# Nanobody changes against a Salmonella enterica DUF2195 family protein

The target was a DUF2195 family protein from Salmonella enterica.

Target sequence: MDNPLAECVDIHPVHRQEMDNLTILKTTVTLKKSTGECGCFSTLINYTSLLAQDVEGYGRGSAYSLQEGNISLAKMQGRYPFSFVLSVDNQSVRDQKLALMIRCTPPL

Starting nanobody, numbered sequentially along the chain: EVQLVESGGGLVQAGGSLRLSCAASGSISSINLMGWYRQAPGKQRVVVASITSSGNTAYSNSVKGRFTISRDNAKNTVYLQMNSLKPEDTAVYYCWLEDSRDRYYWGQGTQVTVSS

In silico complex, binder last:
Amino acid sequence: MDNPLAECVDIHPVHRQEMDNLTILKTTVTLKKSTGECGCFSTLINYTSLLAQDVEGYGRGSAYSLQEGNISLAKMQGRYPFSFVLSVDNQSVRDQKLALMIRCTPPL
Amino acid sequence: EVQLVESGGGLVQAGGSLRLSCAASGSISSINLMGWYRQAPGKQRVVVASITSSGNTAYSNSVKGRFTISRDNAKNTVYLQMNSLKPEDTAVYYCWLEDSRDRYYWGQGTQVTVSS
């Protein structure tokens, strides 16, 4: 997991699960500090999932993400269980290493 | 414990729209993931849309851009807005959810039929 916000939001992976065509990462999310203290504009964070082999190419614009989304931290208290959908086509990612990248959600 | 009741299915012409609803009874705060799957006769079921407890959505490639999942936390209800319907969308649509203890619940299903 690539999480530059780890001083503010800890995302602990629990296990990877397949549910029909979905690939899901079960996690526990813990808020340590306000996301503003890590430079975010709000309690929204963005996640991007990709094949681990594609991380370098994604940063250079030559590879694609599997899923992207915004996650609101506003209602998360304590150790909050949270499921990330990493893929909607589990056949494409079966037996492959996945990467989860976290960043602040940009302002609108 | 959570129970799910779907509504909104029916017969519609290709290019048309339908809105499915699924009411959940029980504690919504214990729900990690909700969604819709569909199954046509003789085919494997496919999850077409999902929404997390924080509102993040994911869609299968076959419906992306045409279907929209949303939830109303006050009513414990999830919706599927289905636009630009095609005959290939004909199936029984089931609402489902996963709770925080990894238990999986689903409803009775609602038939969607898209005529050419």

All structures and binding effects described here were computed, not measured.

## Round 1: I28->T/S100->L/D102->F

Binder I28, in CDR1, had no stable target contact. In CDR3, S100 grazed target P81 and D102 formed a salt bridge with target K26. The I28->T/S100->L/D102->F form was predicted to grip more tightly than the starting design and became the reference, the design on which further changes were made.

L100 packed against target P81, and F102 against target K26 and P81, while binder E98 also lost its salt bridge to K26. Covering the proline ring and lysine stem may have outweighed the ion pairs, although no change was isolated.

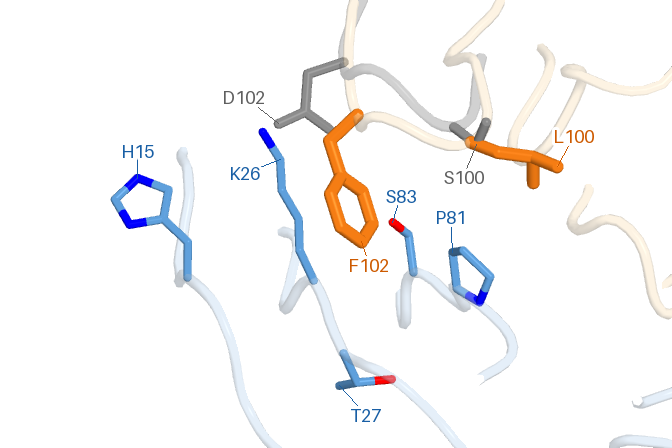
Binder D102->F and S100->L near target K26 and P81, with old side chains gray, new ones orange and target residues blue. Throughout, dashed lines are the polar contacts of just the one model drawn; the description keeps to bonds found in a majority of the models.

## Round 2: S50->V/Y104->E

Binder S50 (CDR2) brushed target L22 and V85, and Y104 (CDR3) lay against target M19. The binder with S50->V/Y104->E fell far below the reference in predicted binding.

V50 packed against target L22, and E104 hydrogen-bonded to target Q17, but hydrogen bonds to target N21 and Y80 disappeared. These losses, or removal of the ring from M19, may have been responsible.

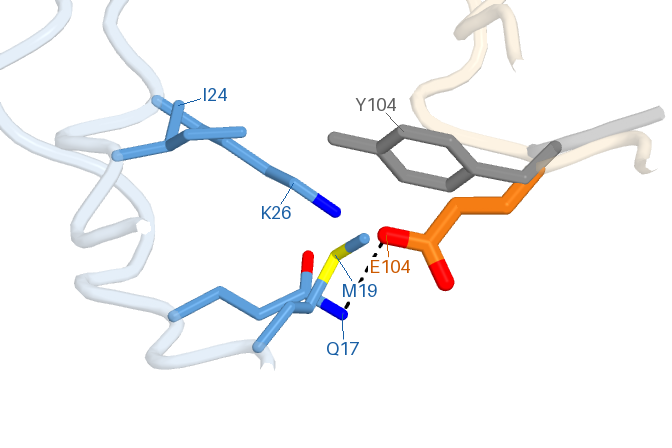
Binder Y104->E near target Q17 and M19.

## Round 3: M34->V

Binder M34, in CDR1, made no lasting target contact. With M34->V, predicted binding rose, and the variant became the reference.

V34 also stayed off the target, but binder N32 gained a hydrogen bond to target S83, and L33 gained packing against target I24 and S83. The shorter, branched side chain probably acted indirectly, by repositioning its neighbours.

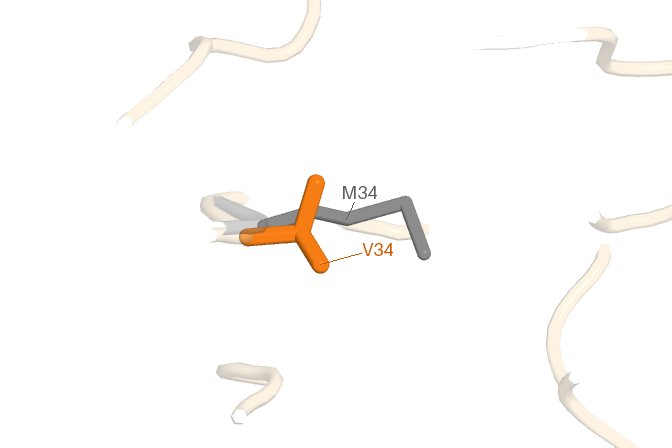
Binder M34->V, with no target residue close enough to draw.

## Round 4: Y59->W/F102->N

Binder Y59 (CDR2) grazed target V88, while F102 covered target K26 and P81. Y59->W/F102->N was predicted to make binding far worse than the reference's.

No reliable pose emerged, so the contacts offered no explanation.

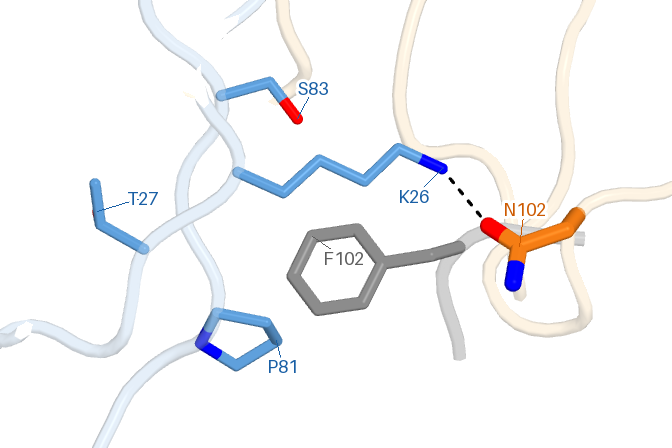
Binder F102->N near target K26 and P81.

## Round 5: S50->L/T52->R

In CDR2, S50 lightly touched target L22 and V85, and T52 packed against target F82. The S50->L/T52->R form was predicted to grip far less tightly than the reference.

L50 filled in against both nonpolar residues and R52 retained F82, but binder framework residue R45 lost its salt bridge to target D20. The added bulk may have shifted the binder.

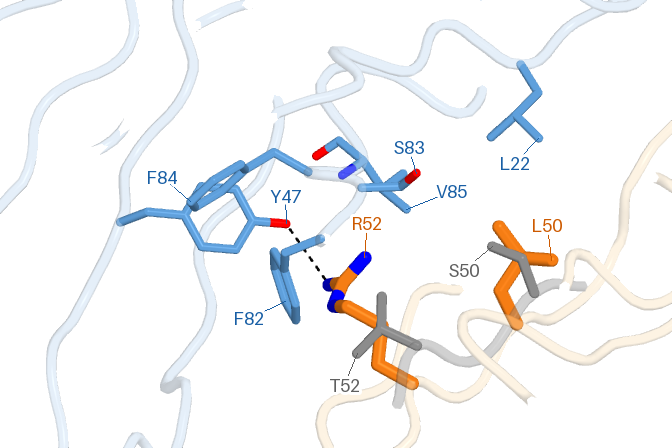
Binder T52->R and S50->L near target L22, F82 and V85.

## Round 6: S50->D/Y104->F

Binder S50 bordered target L22 and V85, and Y104 rested on target M19. In the prediction, the binder with S50->D/Y104->F greatly underperformed the reference.

Its placement was uncertain. A carboxylate beside nonpolar residues was a plausible cost, though the missing tyrosine hydroxyl could also have mattered.

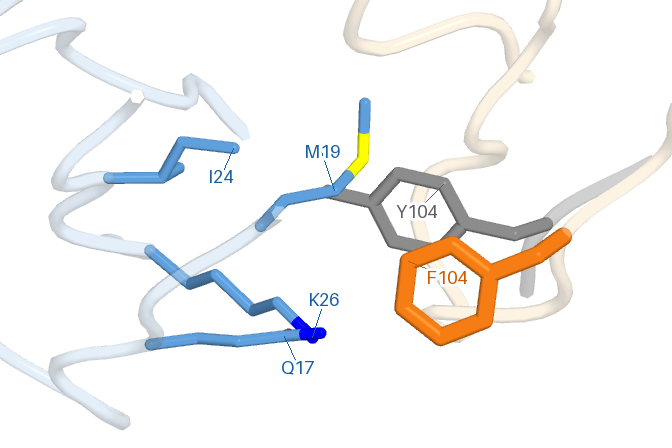
Binder Y104->F, overlaid on the earlier pose, near target Q17 and M19.

## Round 7: N32->E/E98->Q/Y104->H

Binder N32 (CDR1) and E98 (CDR3) both hydrogen-bonded to target S83, and Y104 touched target M19. With N32->E/E98->Q/Y104->H, computed binding dropped below the reference.

All three kept their partners, and E32 added contacts with target F82 and the S83 backbone. However, binder L33 lost target S83 and V85, and binder S54 lost F82, suggesting that local gains cost neighbouring packing.

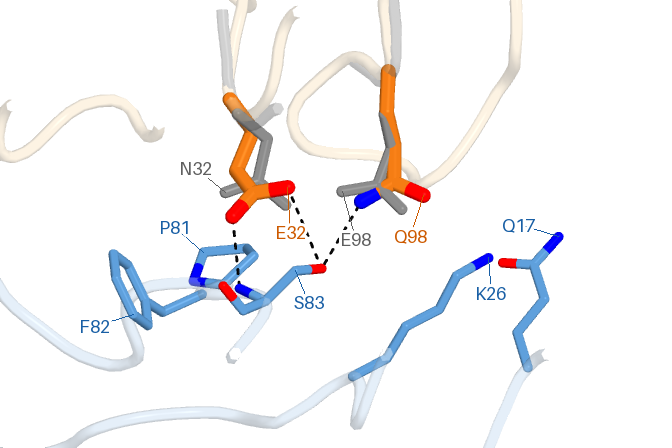
Binder N32->E and E98->Q near target K26, F82 and S83.

## Round 8: F102->K

Binder F102 lay over target K26 and P81. F102->K made the modelled binder bind worse than the reference.

It adopted a different pose, with K102 forming a salt bridge to target E68 and a backbone hydrogen bond to target S65. Losing the ring and placing a positive charge near K26 probably disfavoured the original arrangement.

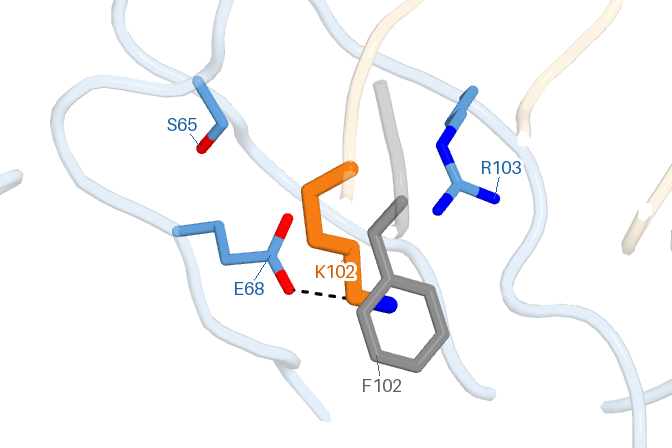
Binder F102->K near target S65 and E68, with the old binder overlaid on the new pose.

## Round 9: F102->L

The binder's F102 ring spanned target K26 and P81. The F102->L form had a far weaker predicted grip than the reference.

L102 retained K26 but no longer packed against P81, and a restored salt bridge from binder E98 to K26 did not compensate. This single change suggested that the position needed the ring's reach or flat shape as well as hydrophobicity.

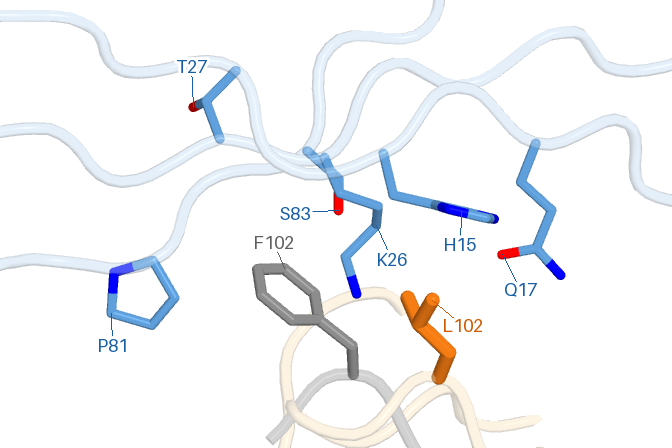
Binder F102->L near target K26 and P81.

## Round 10: S50->L/N56->V/E98->D

Binder S50 skimmed target L22 and V85, N56 (CDR2) hydrogen-bonded to the target N70 backbone, and E98 to target S83. The binder with S50->L/N56->V/E98->D was predicted to trail the reference by far.

No dependable pose was found. Valine's inability to form side-chain hydrogen bonds and aspartate's shorter reach may have contributed.

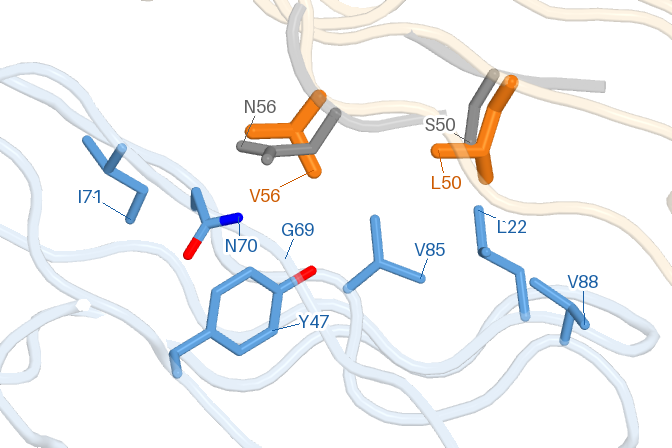
Binder N56->V and S50->L near target L22, N70 and V85.

## Round 11: S54->A/L100->R/F102->N

Binder S54 (CDR2) touched target I71 and F82, L100 touched target P81, and F102 touched both P81 and target K26. With S54->A/L100->R/F102->N, predicted binding fell sharply relative to the reference.

A54 kept only F82, R100 lay against target Y80 and P81, and N102 hydrogen-bonded to K26. New polar contacts apparently could not replace the lost packing.

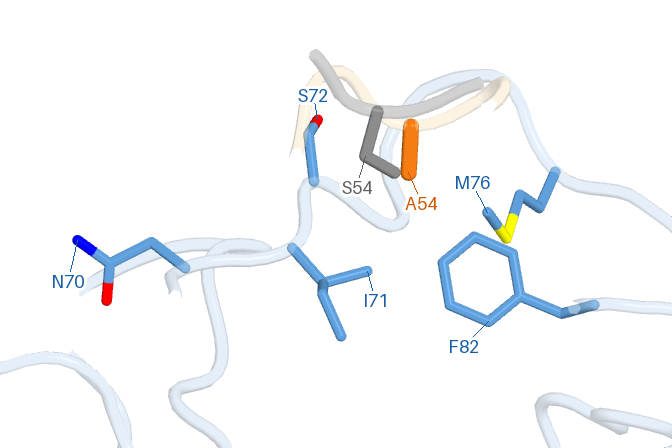
Binder S54->A near target I71 and F82.

## Round 12: L33->F/S50->T

Binder L33 (CDR1) packed against target I24, S83 and V85, while S50 grazed target L22 and V85. L33->F/S50->T made computed binding much worse than the reference's.

F33 lost V85, and T50 still made only marginal contact. The ring may have fitted this strand surface less well than leucine, but its effect was not isolated.

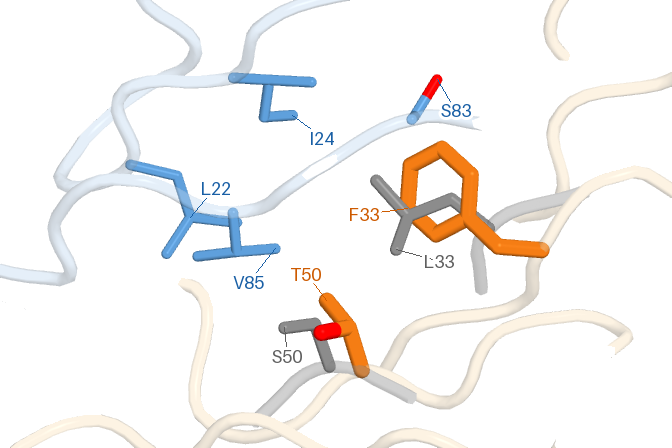
Binder L33->F and S50->T near target L22, I24, S83 and V85.

## Round 13: L33->Y/A58->Y

Binder L33 and A58 (CDR2) shared target V85, with L33 also reaching target I24 and S83. The L33->Y/A58->Y form was expected to hold far less tightly than the reference.

It could not be placed confidently; two large rings may have crowded V85.

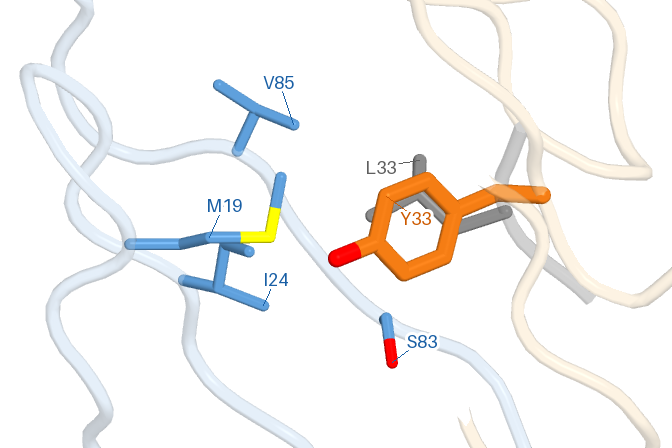
Binder L33->Y, overlaid on the earlier pose, near target I24, S83 and V85.

## Round 14: N32->L/L100->T/F102->V

Binder N32 hydrogen-bonded to target S83, L100 contacted target P81, and F102 covered target K26 and P81. The binder with N32->L/L100->T/F102->V lagged far behind the reference in predicted affinity.

The pose was unresolved. Removing an amide while shrinking both side chains over P81 was a possible cause.

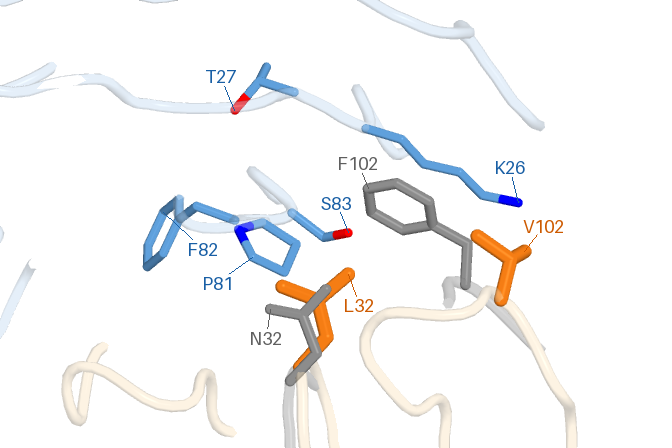
Binder F102->V and N32->L, overlaid on the earlier pose, near target K26, P81 and S83.

## Round 15: S53->I/N56->T/E98->K

Binder S53 (CDR2), N56 and E98 hydrogen-bonded to target Y80, N70 and S83, respectively. With S53->I/N56->T/E98->K, modelled binding dropped far below the reference.

No trustworthy pose resulted. All three bonds were at risk, and K98 might have repelled target K26.

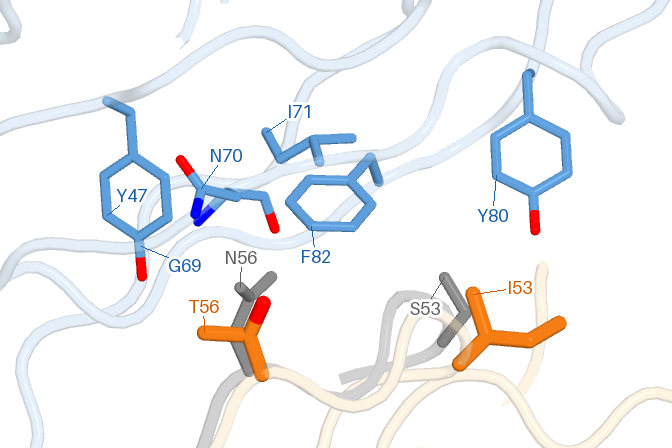
Binder S53->I and N56->T, overlaid on the earlier pose, near target N70 and Y80.

## Round 16: N32->L/N56->A/F102->L

Binder N32 and N56 hydrogen-bonded to target S83 and N70, and F102 rested on target K26 and P81. N32->L/N56->A/F102->L was predicted to make the nanobody bind far worse than the reference.

Contacts could not be assigned reliably. F102->L had been costly alone, so the role of the lost amides remained unclear.

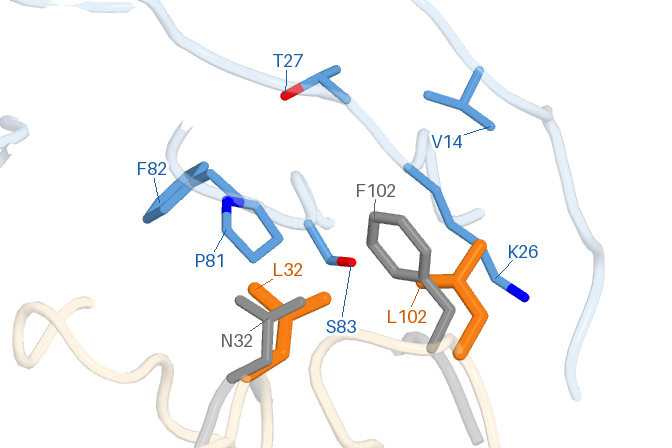
Binder F102->L and N32->L, overlaid on the earlier pose, near target K26, P81 and S83.

## Round 17: T52->D/L100->F

Binder T52 lay against target F82, and L100 against target P81. The T52->D/L100->F form was predicted to grip more tightly than the reference and replaced it.

D52 retained F82, and F100 covered target Y80 and P81. Binder F102 gained target V14 and binder N56 gained target G69, although binder L33 lost target I24 and S83. Broader aromatic packing was a plausible benefit, but the two changes were not separated.

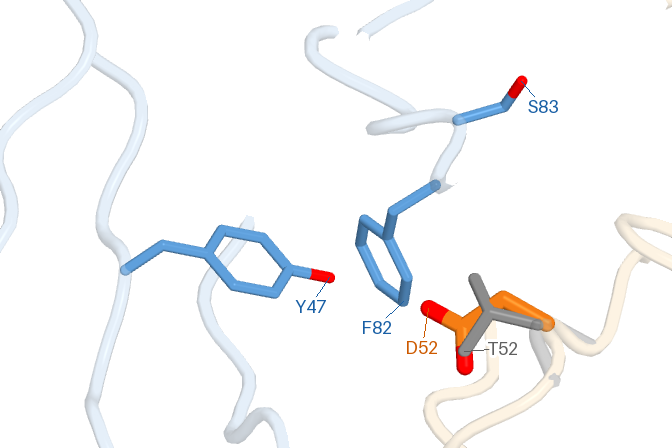
Binder T52->D near target Y47, F82 and S83.

## I28->T/M34->V/T52->D/S100->F/D102->F combined

The best design carried the changes from rounds 1, 3 and 17. It was predicted to bind far better than the start, with a confidently modelled interface.

Final sequence: EVQLVESGGGLVQAGGSLRLSCAASGSTSSINLVGWYRQAPGKQRVVVASIDSSGNTAYSNSVKGRFTISRDNAKNTVYLQMNSLKPEDTAVYYCWLEDFRFRYYWGQGTQVTVSS

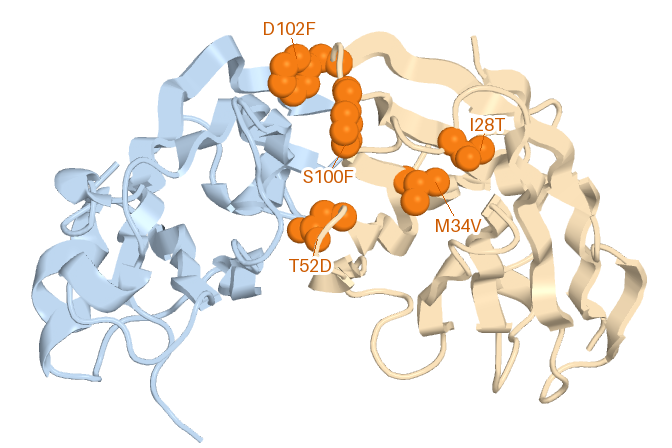
The final complex, with the target pale blue, the binder pale orange and side chains differing from the start as orange spheres.

The predictions favoured aromatic CDR3 side chains over the target's strands: binder F102 on target V14, K26 and P81, and binder F100 on target Y80 and P81. Evidence was strongest at 102, where leucine and lysine each lowered predicted binding alone. Valine at binder position 34 helped without touching the target.

The favoured interface also kept nonpolar packing from binder L33 and A58 to target V85, and from binder V47, W96 and Y104 to target M19, while binder D52 rested on target F82. Polar side chains linked binder N32 and E98 to target S83, binder N56 to the target N70 backbone, and binder R45 to target loop residue D20.

The predictions disfavoured replacing binder S50, putting rings at binder positions 33 or 58, and altering Y104 or the hydrogen-bonding side chains, although these changes were tested only in combinations.